Student: The target is a glutaredoxin domain-containing protein from Clostridium botulinum: MIKVIGKENCPKCYITKKRLTDNEINFQYIDFEKDLNEKEQNEYISIARKQGQMALPLLFKNNTLVKTEDIL

The starting nanobody, numbered sequentially along its chain, is: QVQLVESGGGSVQAGGSLRLSCAASGNTYSLETMGWFRQGPGKEREGVASIIRIGGRTYYTDSVKGRFTISQDNAKNTIYLQMNSLKPEDTAMYFCAGSRRVRFGLLREEDVNYWGRGTQVTVSS

Computed backbone of the complex, before any changes:
């Protein structure tokens, strides 16, 4: 299942969910600020920085960071 | 945290109608799917209907197709279950359910993150 880490007031996050839905891709949405504690937030930041990804949304396939285009 | 509050349950004669409501509050931005489950006397809880909030795609268990309609009001963070042509077999505690997941198909109990406390529906012969 695809995991999407996003936030409120994030046009890119909404567009990503819409694209996944339009392509009938199963996903879980997690709000970075409201659904994660500080430890979990730091883990996602660490993973993103190691991969050069600096902006939400973050997408994971089988715990591997991926780009939206790679799963459409 | 998300809180789900159901209303609209009650007793009706067979052939009657009821409309259930479920209002969501709290961190509702992560609710991607909402739906209804029910648990009848001596039975396991089963999915009834669900709706994917983006796009409004709906799913139903076979026994309610054509009789029940799930809908949503995005402005109120509320879903509804219009229940028509009720049968004694529809007697159950009805639970609102919310999920952070989109899975195409009827919402599964394993994907539910938030439950309401339930509202009783009783259909007499």
């Amino acid at each position: 299942m695809i995991k999407v880490i996003g936030k409120e007031n994030c046009p890119k996050c909404y567009i990503t969910k819409k694209r996944l839905t339009d392509n009938e891709i199963n996903f879980q949405y997690i709000d970075f600020e409201k659904d994660l504690n500080e430890k979990e937030q730091n883990e996602y930041i660490s993973i993103a920085r190691k991969q050069g990804q600096m902006a939400l949304p973050l997408l994971f396939k089988n715990n591997t960071l991926v780009k939206t285009e790679d799963i459409l | 945290q998300v809180q789900l509050v159901e209303s609209g349950g009650g007793s009706v004669q067979a052939g009657g109608s009821l409309r259930l409501s479920c209002a969501a509050s709290g961190n509702t931005y992560s609710l991607e799917t909402m739906g209804w489950f029910r648990q009848g006397p001596g039975k396991e809880r089963e999915g009834v209907a669900s709706i994917i909030r983006i796009g409004g795609r709906t799913y139903y268990t076979d026994s309610v197709k054509g009789r029940f309609t799930i809908s949503q009001d995005n402005a109120k963070n509320t879903i509804y279950l219009q229940m028509n042509s009720l049968k004694p077999e529809d007697t159950a505690m009805y639970f609102c359910a919310g999920s952070r997941r989109v899975r195409f198909g009827l919402l599964r109990e394993e994907d539910v993150n938030y439950w309401g406390r339930g509202t009783q529906v009783t259909v007499s012969s």

Tutor: All structures and binding effects here are computed predictions, and none has been measured.

Student: What happens with the binder edits Ser30Tyr, Arg103Ser and Phe104Ala?

Tutor: Predicted affinity decreases sharply. In the starting design, CDR1's Ser30 hydrogen-bonds to target Asp35. In CDR3, Arg103 rests against target Asn26, and Phe104 covers target Thr21, Glu24 and Ile25. Shortening both CDR3 side chains plausibly removes useful packing, but the variant has no reliable pose, and no single edit can be blamed.

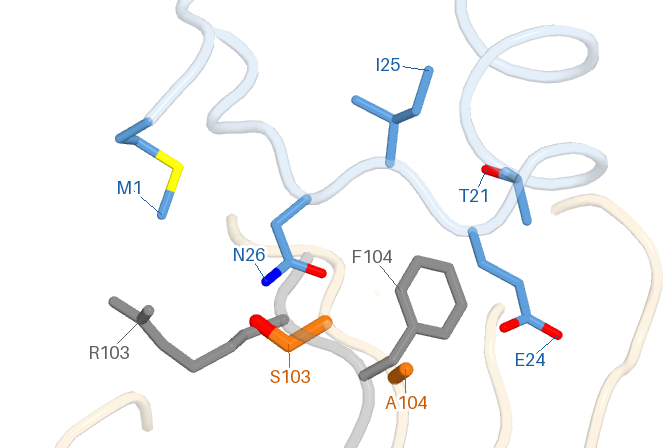
Phe104Ala and Arg103Ser near target Thr21, Glu24, Ile25 and Asn26, with old side chains gray, new ones orange and target residues blue. Throughout, dashed lines are the polar contacts of just the one model drawn; the text counts only contacts that most of the models share.

Student: What about Arg100His with Arg101Ile, both in CDR3?

Tutor: This variant comes out ahead in the prediction and becomes the best design so far. His100 keeps the backbone hydrogen bond to target Tyr29, on a strand. Ile101 packs against target Gln28, where arginine reached both Gln28 and Met1, and binder Ile54 gains contact with target Tyr14. Backbone pairing needs no arginine, and shedding two long, charged side chains may make this stretch easier to bury.

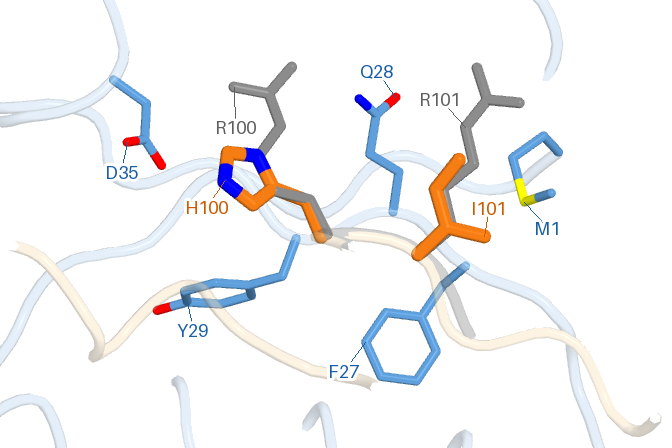
Arg100His and Arg101Ile beside target Met1, Gln28 and Tyr29.

Student: And adding Glu32Gln and Ile54Ser to that design?

Tutor: The modelled interface deteriorates badly, so neither is kept. Binder Glu32 had a salt bridge to target Lys17, while Ile54, in CDR2, lay against Tyr14, Lys17 and Thr21 on a target helix. Glutamine lacks the charge and serine offers little nonpolar surface. Either could matter, and there is no dependable pose to inspect.

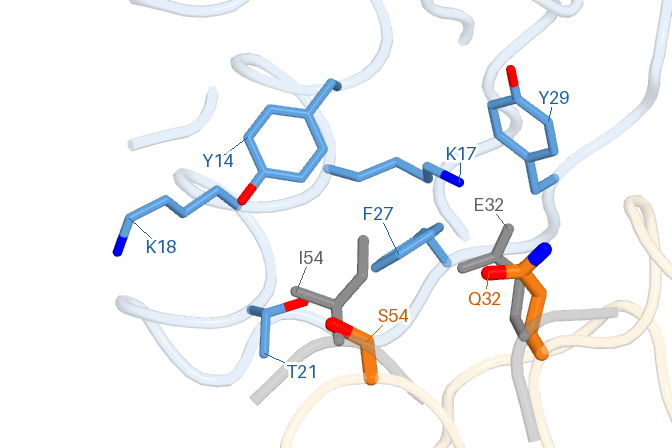
Glu32Gln and Ile54Ser with target Tyr14, Lys17, Thr21, Phe27 and Tyr29.

Student: How do Ser30Asp and Arg103Ala fare?

Tutor: They come out far behind in the prediction, without a convincing placement on the target. Aspartate puts a negative charge where serine hydrogen-bonded to target Asp35, and alanine removes the side chain that lay on target Asn26. Repulsion and lost packing are both reasonable guesses.

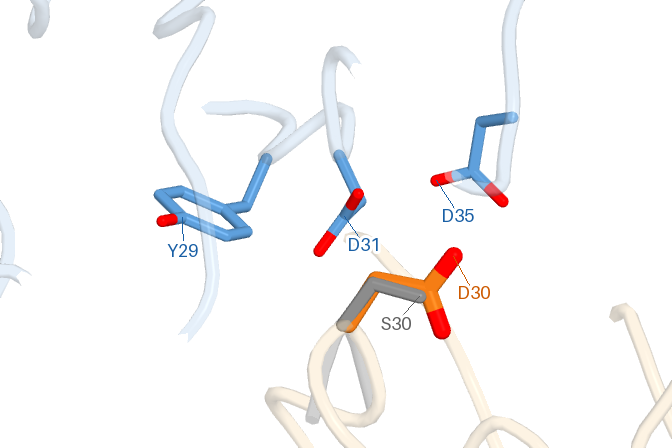
Ser30Asp near target Tyr29, Asp31 and Asp35.

Student: What if Glu32Gln is paired with Val102Ala?

Tutor: Predicted affinity increases, and both edits carry forward. Gln32 gives up the salt bridge to target Lys17 but still packs against target Phe27 and Tyr29. Ala102 keeps valine's packing and backbone hydrogen bond with that Phe27, while binder Ile54 loses touch with target Thr21. The contacts don't explain the gain. They do show that the salt bridge is dispensable here, which casts suspicion on Ile54Ser in the earlier pairing.

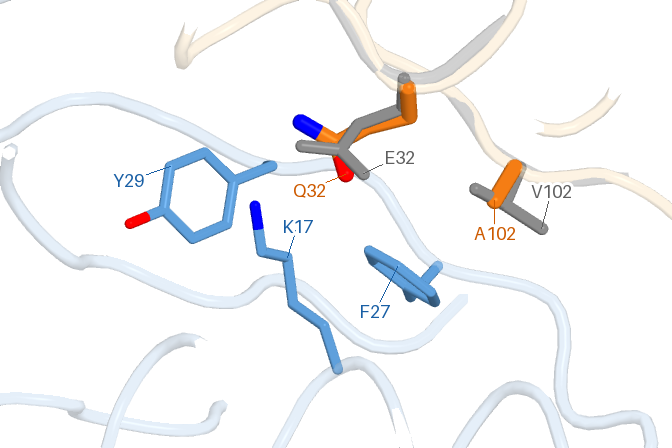
Glu32Gln and Val102Ala beside target Lys17, Phe27 and Tyr29.

Student: What comes of Ile54Thr and Ile101Asn?

Tutor: The variant falls behind the best design so far in the prediction. There, Ile54 touches target Tyr14, Lys17 and Lys18, and threonine keeps only the lysines. Ile101 touches target Met1 and Gln28, and asparagine keeps only Met1. Both edits trade nonpolar surface for polar groups without gaining hydrogen bonds, which probably explains the cost.

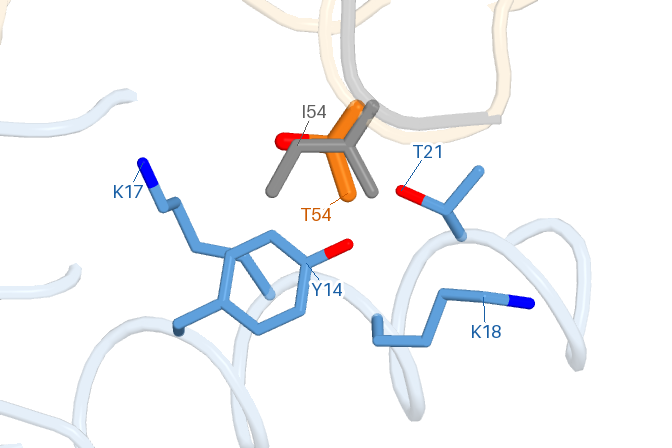
Ile54Thr with target Tyr14, Lys17, Lys18 and Thr21.

Student: And His100Leu with Phe104Asn?

Tutor: Predicted affinity drops steeply. Leu100 preserves the backbone bond to target Tyr29. Asn104 preserves the one to target Asn26 and even adds a hydrogen bond to the backbone of target Glu24, but loses the ring's contact with target Thr21. An extra polar bond may be poor compensation for aromatic packing, although leucine could contribute to the drop.

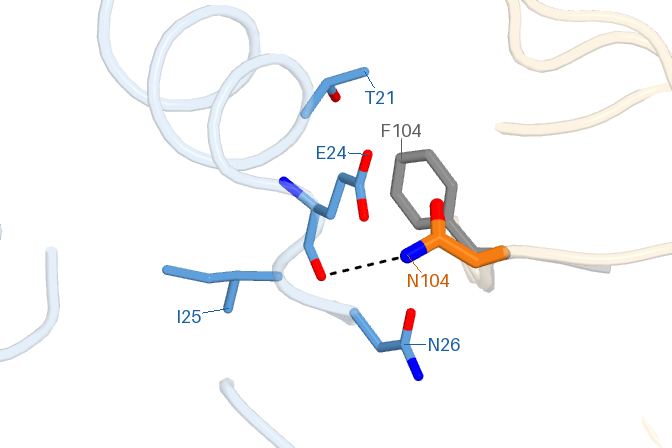
Phe104Asn among target Thr21, Glu24, Ile25 and Asn26.

Student: What do Tyr29Phe and Ser30Asp do in CDR1?

Tutor: The modelled interface deteriorates. Binder Phe29 packs against target Glu8 as tyrosine did. Ser30 only grazed target Tyr29 and Asp35, whereas Asp30 sits close to two like charges, target Asp31 and Asp35. Binder Asn27 also loses its hydrogen bond to that Asp35. Repulsion from this acidic patch is the likeliest explanation.

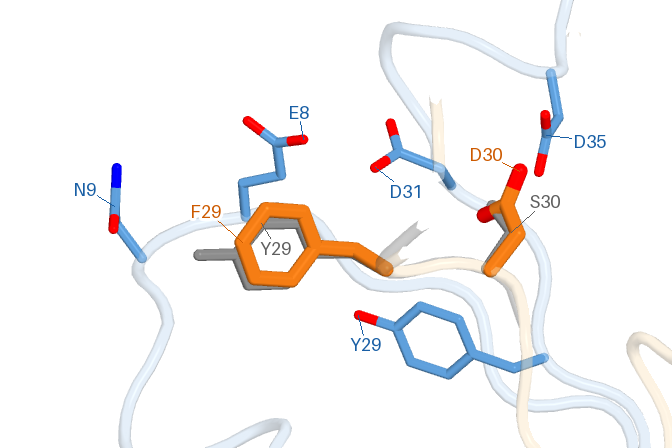
Tyr29Phe and Ser30Asp near target Glu8, Asp31 and Asp35.

Student: How about Tyr29Trp, Ile101Arg and Phe104Gly together?

Tutor: That combination comes out behind in the prediction. Tryptophan still just contacts target Glu8, and Arg101 touches target Met1 and Gln28 as isoleucine did. Gly104 retains the backbone bond to target Asn26 but has no side chain to cover target Thr21 and Glu24. That is the clearest loss, though its share is uncertain.

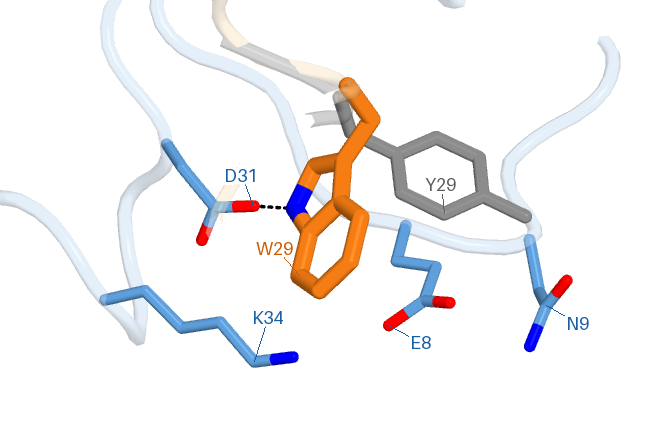
Tyr29Trp with target Glu8, Asn9, Asp31 and Lys34.

Student: What is the effect of Ser30Arg with Arg57Gln?

Tutor: The modelled interface improves, making this the best design so far. Arg30 forms a salt bridge with target Asp35, and binder Tyr29 gains packing on target Lys7 and Tyr29 plus a hydrogen bond to target Asp31. There are losses too: binder Asn27 no longer bonds to Asp35, and CDR2's Gln57 merely brushes target Thr21, where arginine bonded to its backbone and formed a salt bridge with target Glu24. I infer that matching the acidic patch with a positive charge outweighs these.

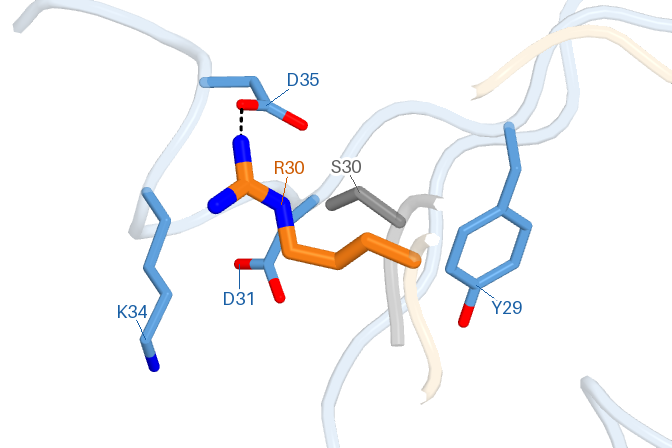
Ser30Arg near target Asp31, Lys34 and Asp35.

Student: From there, what about Tyr29Gly, Arg30Phe and Ala102Tyr?

Tutor: Predicted affinity decreases greatly, and no trustworthy pose emerges. Glycine removes the ring that lay against target Lys7, Glu8, Tyr29 and Asp31, and phenylalanine cannot form a salt bridge with target Asp35. Tyrosine may also crowd the spot where Ala102 pairs closely with target Phe27.

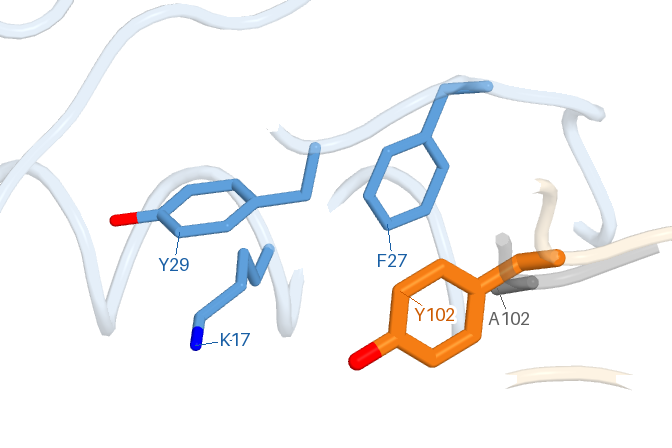
Ala102Tyr beside target Lys17, Phe27 and Tyr29.

Student: And Tyr29Ile with Phe104Pro?

Tutor: This pair lands far behind in the prediction. Ile29 loses contact with target Lys7 and has no hydroxyl for target Asp31. Pro104 touches only target Glu24, giving up Thr21, Ile25 and the backbone bond to Asn26, consistent with proline's lack of an amide hydrogen. Binder Gln32 also loses a hydrogen bond to target Lys17. New packing by binder Arg30, Ile52 and Ile101 apparently cannot compensate.

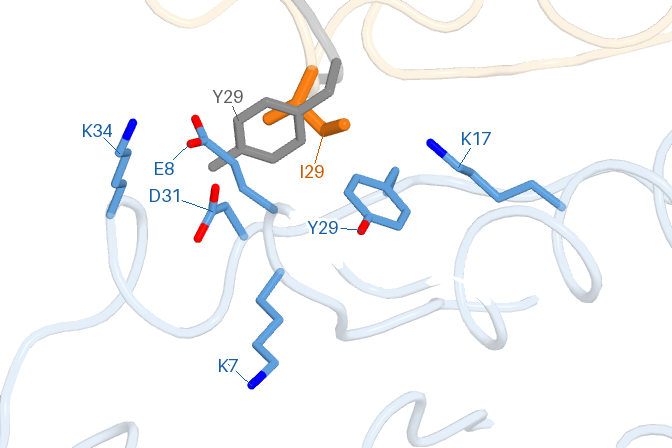
Tyr29Ile with target Lys7, Glu8, Tyr29 and Asp31.

Student: How does the design respond to Leu31Ile, Ile54Leu and Gly55Lys?

Tutor: Predicted affinity increases, and all three are kept. Leu54 still packs against target Tyr14 and Lys17, and its contact with target Lys18 becomes a backbone hydrogen bond. Gly55 hardly reached target Thr21, but Lys55 lies across it and forms a salt bridge with target Glu24, the former partner of binder Arg57. Binder position 31 makes no steady contact either way, and Gln32 loses its bond to target Lys17. The CDR2 contacts seem the likeliest source of the gain.

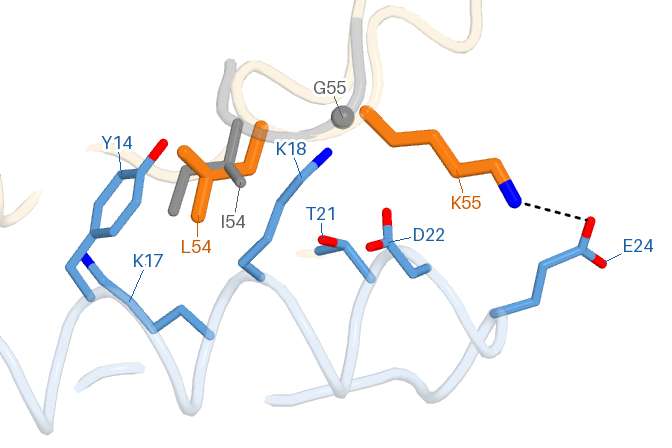
Ile54Leu and Gly55Lys along target Tyr14, Lys17, Lys18, Thr21 and Glu24.

Student: What happens with Lys55Gly and Phe104Glu?

Tutor: The modelled interface deteriorates severely, leaving no credible pose. Both original side chains met target Thr21 and Glu24. Glycine removes the salt bridge, and glutamate replaces a ring with a charge that Glu24 would probably repel. Earlier designs docked with Gly55, so Phe104Glu is the stronger suspect.

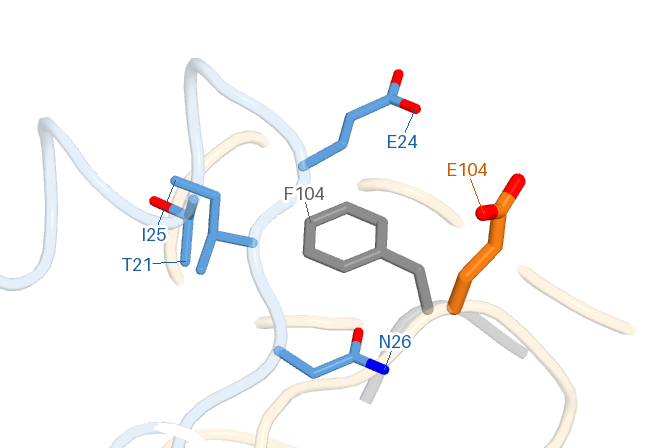
Phe104Glu near target Thr21, Glu24, Ile25 and Asn26, with the variant laid onto the earlier design's pose.

Student: What about Arg30Lys and Ala102Lys?

Tutor: They come out far behind in the prediction, and the binder's placement is uncertain. Arg30 lay against target Lys34 and paired with target Asp35, and lysine at least preserves its charge. Replacing Ala102 is more drastic, putting a long, charged chain against target Phe27. Crowding would also fit the Ala102Tyr variant, but neither edit appears alone.

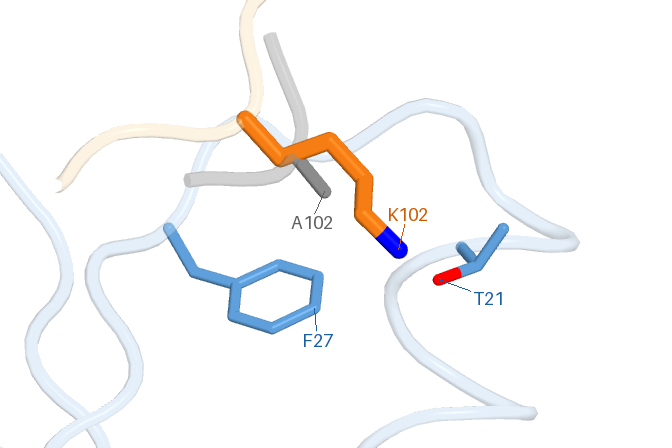
Ala102Lys next to target Thr21 and Phe27.

Student: And Arg30Ser with Phe104Ala?

Tutor: Predicted affinity falls a long way. Ser30 hydrogen-bonds to target Asp35 and the backbone of target Asp31, but the salt bridge and the contact with target Lys34 go. Binder Tyr29 loses its hold on Asp31 and its backbone bond to target Lys17. Ala104 keeps the backbone bond to target Asn26 while uncovering Thr21, Glu24 and Ile25. Although binder Ile101 gains contact with target Met1, both CDR1 and CDR3 appear loosened.

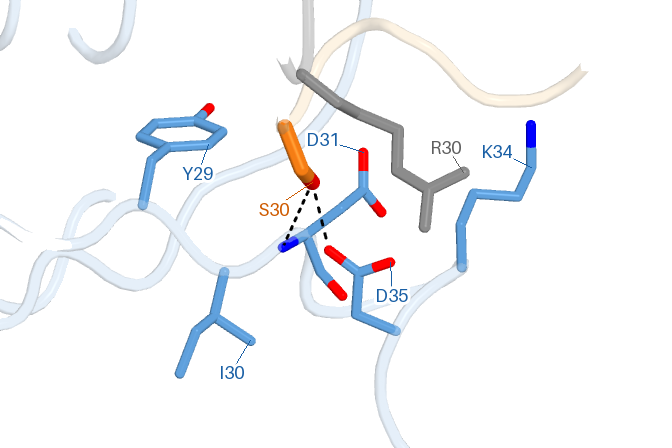
Arg30Ser near target Asp31, Lys34 and Asp35.

Student: How do Tyr29Phe and Leu54Asp turn out?

Tutor: The modelled interface deteriorates markedly. Lacking the hydroxyl that bonded to target Asp31, binder Phe29 leaves target Lys7, Glu8 and Asp31 for Cys13, Tyr14 and Lys17. Asp54 only skims target Lys17 and Thr21, losing leucine's packing and its backbone bond to target Lys18. Binder Asn27 shifts from target Lys34 to Glu8, and Gln32 regains its bond to Lys17. Despite the nearby lysines, this helix seems to prefer a nonpolar partner, though either edit could drive the loss.

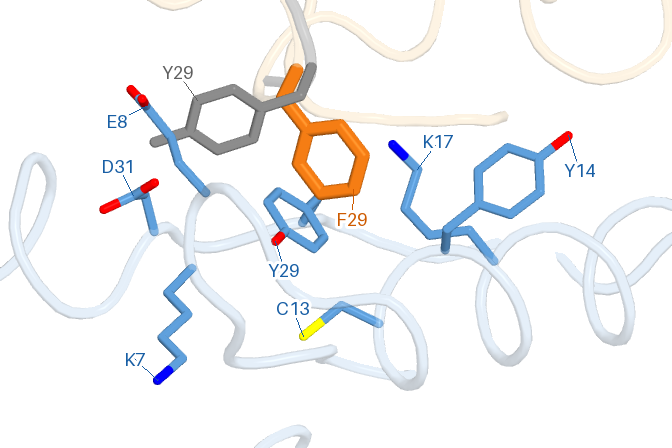
Tyr29Phe among target Lys7, Glu8, Cys13, Tyr14, Lys17 and Asp31.

Student: Which design is best overall?

Tutor: The one carrying Ser30Arg, Leu31Ile, Glu32Gln, Ile54Leu, Gly55Lys, Arg57Gln, Arg100His, Arg101Ile and Val102Ala. It comes out far ahead of the start in the prediction, with a confidently modelled interface.

Its sequence is: QVQLVESGGGSVQAGGSLRLSCAASGNTYRIQTMGWFRQGPGKEREGVASIIRLKGQTYYTDSVKGRFTISQDNAKNTIYLQMNSLKPEDTAMYFCAGSHIARFGLLREEDVNYWGRGTQVTVSS

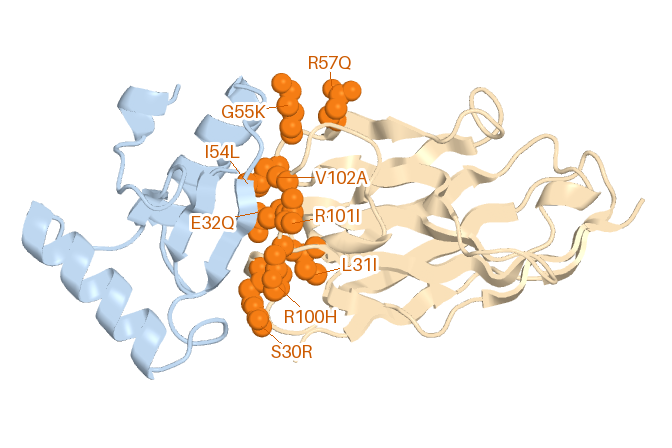
The final complex, with the target pale blue, the binder pale orange and side chains that differ from the start as orange spheres.

Student: So what does this target want from a binder?

Tutor: The predictions favor a CDR3 whose backbone bonds to target Tyr29, Phe27 and Asn26 through binder positions 100, 102 and 104. Along it, they favor a small side chain at 102, isoleucine at 101 against target Gln28, Arg103 against Asn26, and Phe104 over Thr21, Glu24 and Ile25.

In CDR1, they favor tyrosine at 29, with a ring for packing and a hydroxyl for target Asp31, and arginine at 30 for target Asp35. Neutral glutamine suffices at 32. In CDR2, they favor an aliphatic residue at 54 against target Tyr14 and Lys17, and lysine at 55 reaching target Glu24.

Since edits always come in groups, each preference is an inference. With that caution, the predictions argue against acidic residues at binder position 30, small polar or acidic ones at 54, long or bulky ones at 102, and giving up Tyr29 or Phe104.